The starting design was a 93-residue minibinder that laid two helices and the loop between them against a bacterial Knr4/Smi1-like domain-containing protein.

Target sequence: MKVSAAEWYEDIMKMCKVMESLGWTYTAEGPASAEKISEFEKETGCQIPDEYKEWLGLTASLTIDDCDFSLFMPEDAGENEKGFRMFAVGSVSAREYFINADSGKMFVYDDLMQETKEFDSLDDMIFDMYARIEMYADEDFGDEWQDAYDEMFPEE

Starting design: LEELFEILKAIEDGLQKTTDLRALNKAELKVYRQILSFLERYAKGGLSEEEKKELSEKGENILEEFKKIFPNFRIKRYREDGKIKYKLIKLNI

The two are predicted to dock like this:
Amino acid sequence: MKVSAAEWYEDIMKMCKVMESLGWTYTAEGPASAEKISEFEKETGCQIPDEYKEWLGLTASLTIDDCDFSLFMPEDAGENEKGFRMFAVGSVSAREYFINADSGKMFVYDDLMQETKEFDSLDDMIFDMYARIEMYADEDFGDEWQDAYDEMFPEE
Amino acid sequence: LEELFEILKAIEDGLQKTTDLRALNKAELKVYRQILSFLERYAKGGLSEEEKKELSEKGENILEEFKKIFPNFRIKRYREDGKIKYKLIKLNI
Repeated sequence: MKVSAAEWYEDIMKMCKVMESLGWTYTAEGPASAEKISEFEKETGCQIPDEYKEWLGLTASLTIDDCDFSLFMPEDAGENEKGFRMFAVGSVSAREYFINADSGKMFVYDDLMQETKEFDSLDDMIFDMYARIEMYADEDFGDEWQDAYDEMFPEE
Repeated sequence: LEELFEILKAIEDGLQKTTDLRALNKAELKVYRQILSFLERYAKGGLSEEEKKELSEKGENILEEFKKIFPNFRIKRYREDGKIKYKLIKLNI
């Protein structure tokens, strides 16, 4: 089952509002401009994957300070040891998320576990990140955050 | 404690390979998040002996919940290159 970028954005924004009411801090910018995306592609000579452009059409930068979560406009991170170029796109905790500029695949590097994982889709990558947001919410608030979520956004 | 880490890490890896994590229900997702939390706390290190005991108890509880919530899985203990390893096996039932 695949969740769209717009559905993920809505779900994360609901979570952000719940967690803000409990004391967390987030920042959400508006959509990335087509001009800014085009400038990045011209400067790098590489194309941002269409799936990630869908996300950028919702927000150019989304951060949650309390769990070191971020998703943002791609940044050129140079070549890795294997010689492929990569763009940084976000993080949560010790996990750094990238786009392989040669293949277009999104992947994570987990610095604590010293592991990499490729994602088949944006949906898979955002799920990976969202599960960690929820994990930190559990750590800070136990069941309280879920109770607050259910009260603020009762079942539809 | 190290053995619990290896078991729970194998469960995480096995779930990622065999299961559509997006399709997990609320109870399954809660167990998954507990596994993630355990793995991260262990990997960060710096645990006192009391903290290791607490984490071990938590890990045993997580493993019991996993077995209850995911009854179609088994954890296989095996030896590879002289080292004890674990892997998650999904039963086709």

All structures and binding changes described here were computed, not measured.

The binder's first helix set Phe5 against target Met113 and paired Lys9 and Glu12 with target Glu115 and Arg132, respectively. In the loop, Arg22 formed salt bridges with target Asp123 and Asp124. The second helix ran across target Phe127, Met135 and Leu112, offering Lys30 and Arg33 to acidic residues alongside.

The Lys76Ile variant was predicted to associate with the target more readily than the starting design, and became the current lead. Neither side chain at this strand position made steady contact with the target, so the contacts did not explain the gain.

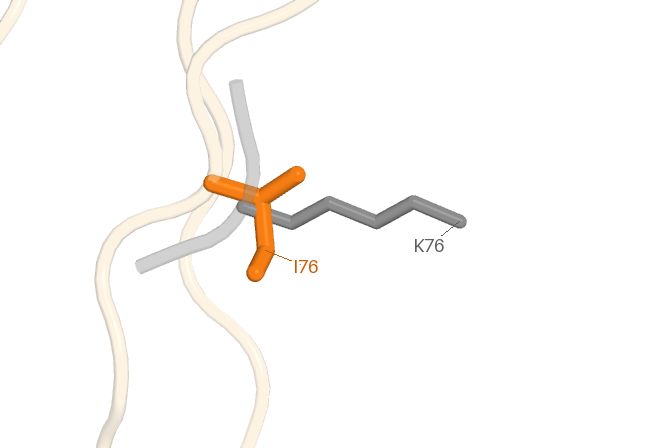
Lys76Ile, with the old side chain gray and the new one orange; target residues, otherwise blue, are too distant to appear. Throughout, dashed lines are the polar contacts of just the one model drawn; the text goes by what most predictions agree on, which may be fewer bonds.

Put simply, Arg33Asn made the modelled binder stick far less tightly. In the second helix, arginine had rested against target Glu134 and Met135 and formed salt bridges with Glu134 and Asp138. The shorter, neutral asparagine could not be placed reliably, and probably lacked the reach to replace those interactions.

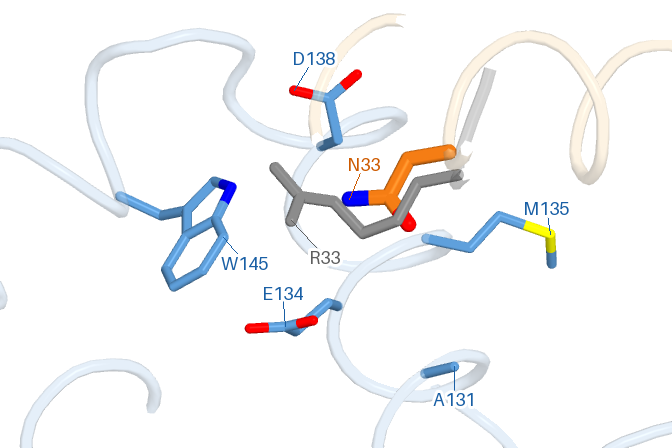
Arg33Asn beside target Ala131, Glu134, Met135, Asp138 and Trp145.

Leu36Met, also in the second helix, brought essentially no change in predicted binding and was not kept. Methionine stayed against target Met135 but traded Arg132 for Ala131, while binder Glu40 lost its hydrogen bond to target Ser93. Either hydrophobic side chain seemed to fit.

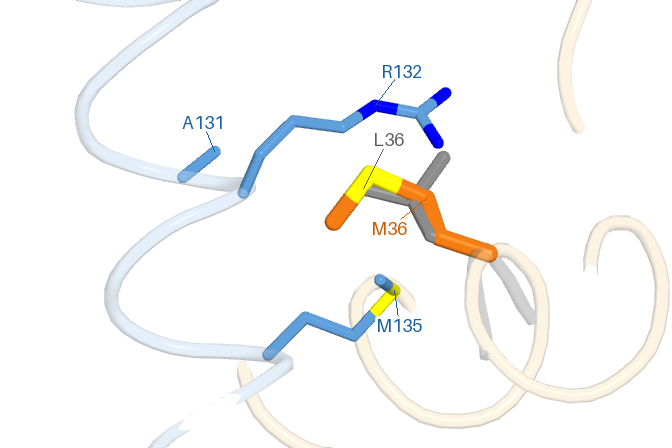
Leu36Met with target Ala131, Arg132 and Met135.

With Arg33Phe in place, the binder was expected to bind far worse. The ring lay against target Ala131, Glu134 and Met135 but could not form arginine's salt bridges, and binder Glu12 lost its pairing with target Arg132. Nonpolar packing alone appeared insufficient beside these carboxylates.

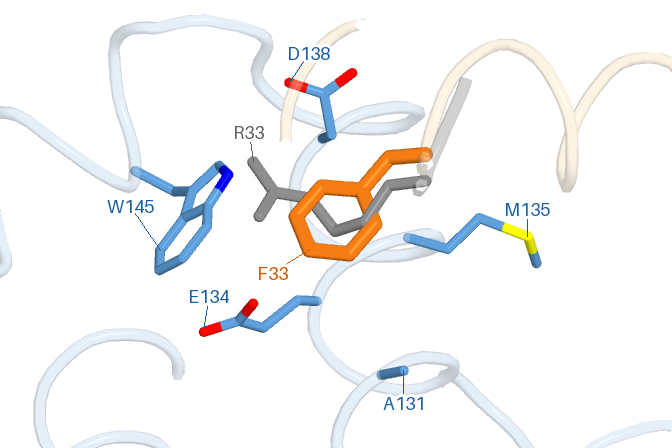
Arg33Phe among target Ala131, Glu134, Met135, Asp138 and Trp145.

Predicted affinity for the Leu29Val variant fell sharply. Leucine had reached from the second helix to target Phe127, whereas valine only grazed target Glu134. Binder Leu36 gained contact with target Ala131, but this apparently could not offset the lost hydrophobic packing against the ring.

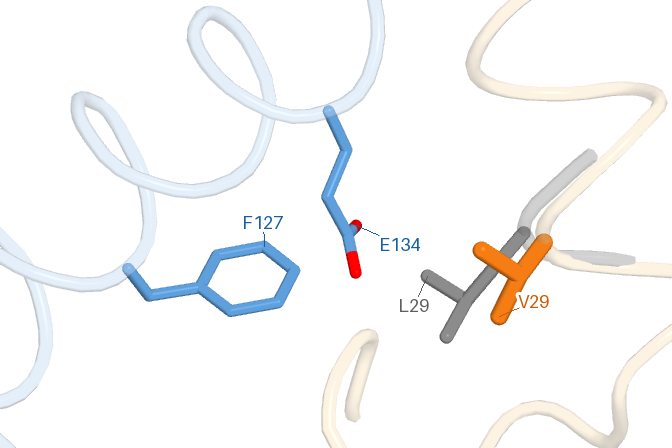
Leu29Val with target Phe127 and Glu134.

Taken alone, Lys30Gly was predicted to leave binding about as tight as in the current lead, and was not adopted. Glycine removed a salt bridge between the second helix and target Asp143, suggesting that this pairing contributed little overall.

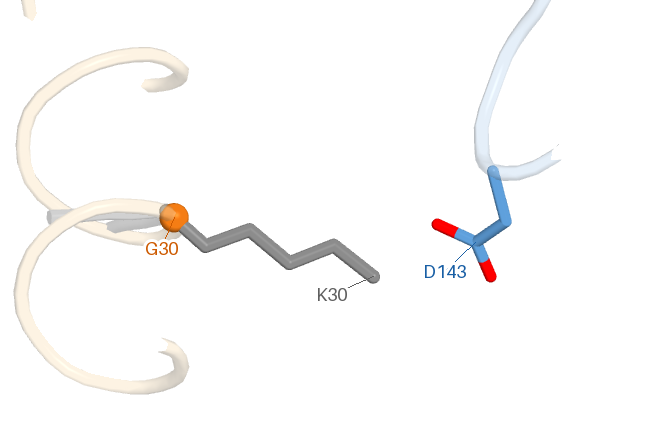
Lys30Gly and target Asp143.

The Lys9Ser variant was modelled as associating less readily than the current lead. Serine gave up the first helix's salt bridge to target Glu115 and merely brushed target Met113. Binder Glu12 also parted from target Arg132, so weaker charge pairing along this helix was a plausible cause.

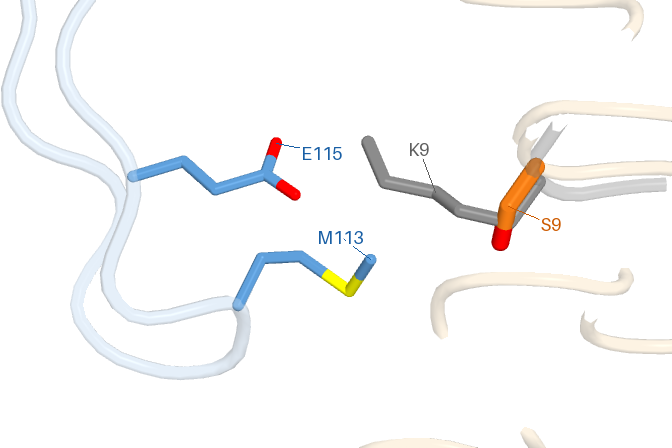
Lys9Ser near target Met113 and Glu115.

Lys44Arg made the binder stick more tightly in the prediction, and joined Lys76Ile in the current lead. Both side chains leaned from the second helix onto target Leu112, but with arginine present, binder Glu40 did so too. The broader guanidinium group may have helped this region pack more closely.

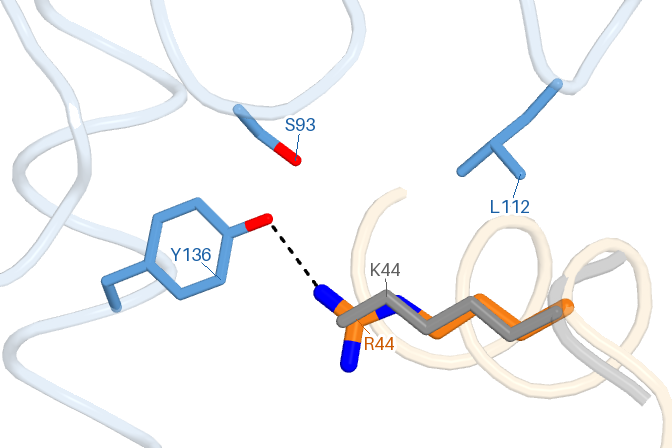
Lys44Arg with target Ser93, Leu112 and Tyr136.

The next replacement was Arg33Trp, and computed binding was about unchanged, so arginine stayed. Tryptophan gave up the salt bridges but hydrogen-bonded to target Glu134 and spread across Glu134, Met135, Asp138, Trp145 and Gln146, while contacts elsewhere came and went. Unlike asparagine or phenylalanine, it combined reach with a hydrogen-bond donor, which may explain why it could stand in for arginine.

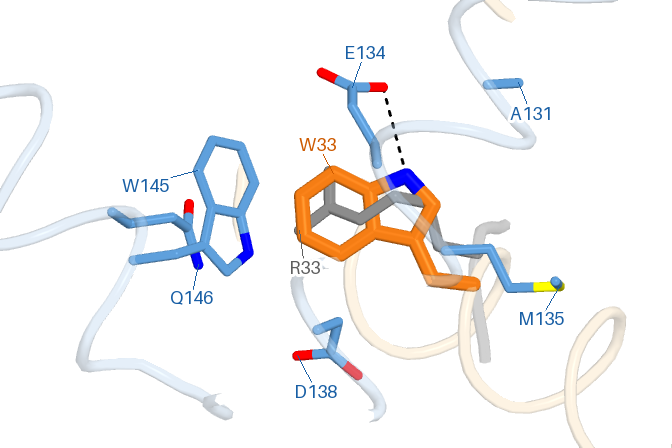
Arg33Trp among target Ala131, Glu134, Met135, Asp138, Trp145 and Gln146.

With Gln16Thr in the first helix, the binder was expected to bind about the same, and glutamine was retained. Both residues only skimmed target Lys117. The bridge from binder Glu12 to target Arg132 disappeared here too, suggesting that it was dispensable.

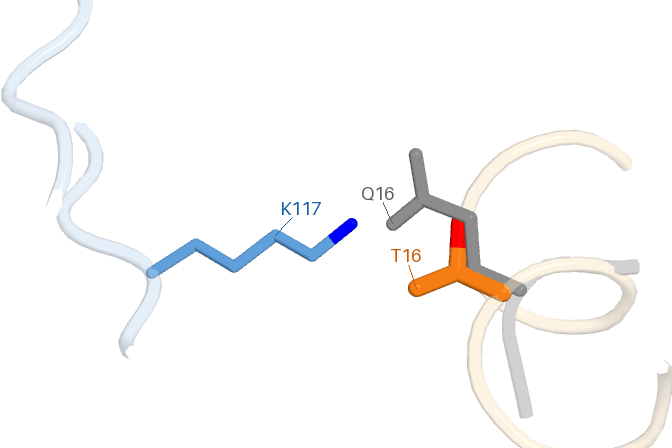
Gln16Thr beside target Lys117.

Predicted affinity for the Glu40Asp variant went down. From the second helix, glutamate had hydrogen-bonded to target Ser93 and Tyr136 and lain against Leu112 and Tyr136. Aspartate instead settled on target Met135, which binder Arg33 ceased to contact. One methylene shorter, it probably could not reach the polar partners, yet it remained near the like charge of target Glu139.

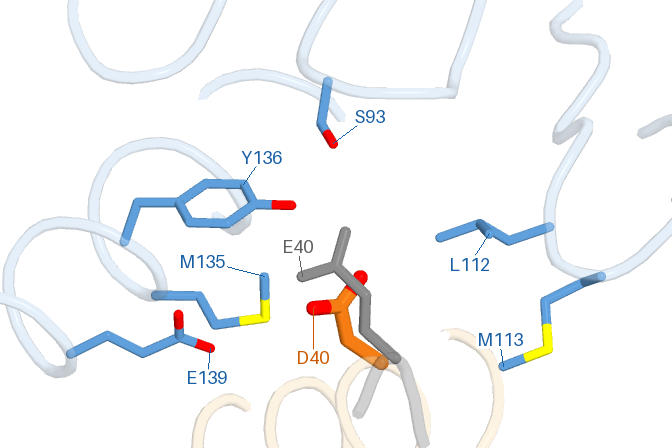
Glu40Asp with target Ser93, Leu112, Met113, Met135, Tyr136 and Glu139.

On its own, Leu21Phe gave computed binding about as tight as the current lead's, and was set aside. Either loop residue contacted target Phe127. Among other shifts, binder Tyr32 gained contact with that ring while binder Arg22 lost it, so the changes may have cancelled out.

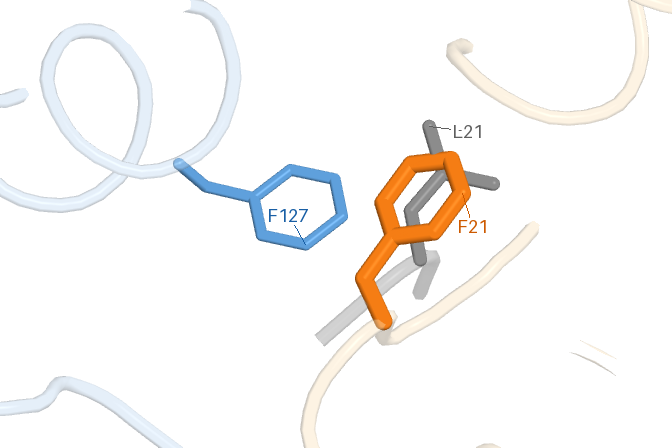
Leu21Phe next to target Phe127.

The Asp20Ser variant was predicted to associate about as readily as the current lead, which stayed in place. In that lead, this loop aspartate had only a glancing contact with target Met1. Serine had no steady partner, but there was apparently little to lose.

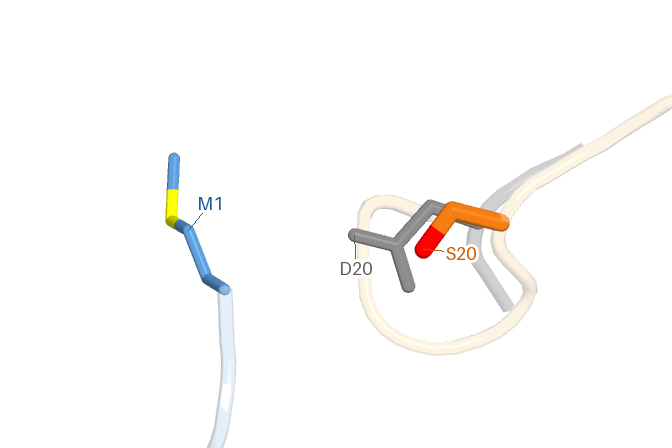
Asp20Ser and target Met1.

In short, Lys30Glu made the modelled binder stick less tightly. The salt bridge to target Asp143 gave way to neighbouring negative charges. Since glycine had been tolerated here, repulsion was a likelier cause than the missing bridge.

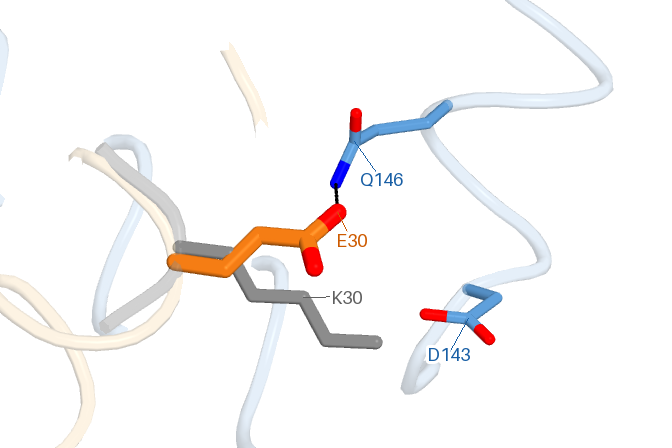
Lys30Glu with target Asp143 and Gln146.

Arg22Lys was introduced in the loop, and the predicted outcome was an improvement that was carried forward. Lysine preserved the salt bridges to target Asp123 and Asp124 and the packing against Asp123 and Phe127, and added contact with target Met1. Its smaller charged tip may have fitted better beside the target's N-terminus.

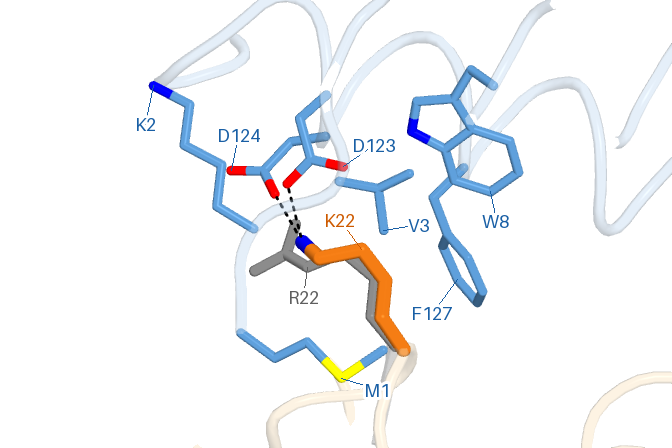
Arg22Lys among target Met1, Lys2, Val3, Trp8, Asp123, Asp124 and Phe127.

The best design combined Lys76Ile, Lys44Arg and Arg22Lys. It had a confidently modelled interface and was predicted to bind far better than the starting design.

Final design: LEELFEILKAIEDGLQKTTDLKALNKAELKVYRQILSFLERYARGGLSEEEKKELSEKGENILEEFKKIFPNFRIIRYREDGKIKYKLIKLNI

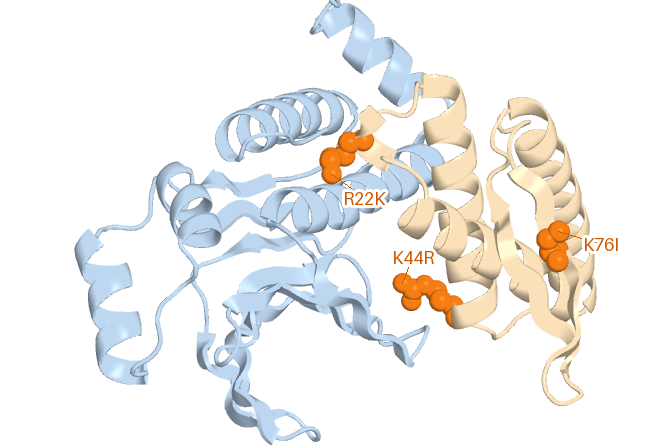
The final complex, with the target pale blue, the binder pale orange and the replaced side chains as orange spheres.

Overall, the predictions favored an interface carried largely by the binder's second helix: leucine at 29 to reach target Phe127, a large hydrogen-bond donor such as arginine or tryptophan at 33 beside target Glu134, and glutamate at 40 to reach target Ser93 and Tyr136. Around these, they favored lysine at 9 opposite target Glu115, lysine at 22 beside target Asp123 and Asp124, and arginine at 44 against target Leu112. Isoleucine at 76 helped for no evident reason, while binder positions 16, 20, 21 and 36 tolerated the replacements tried. The changes they disfavored were shorter side chains at binder positions 9, 29, 33 and 40, a purely nonpolar ring at 33, and a negative charge at 30 facing target Asp143.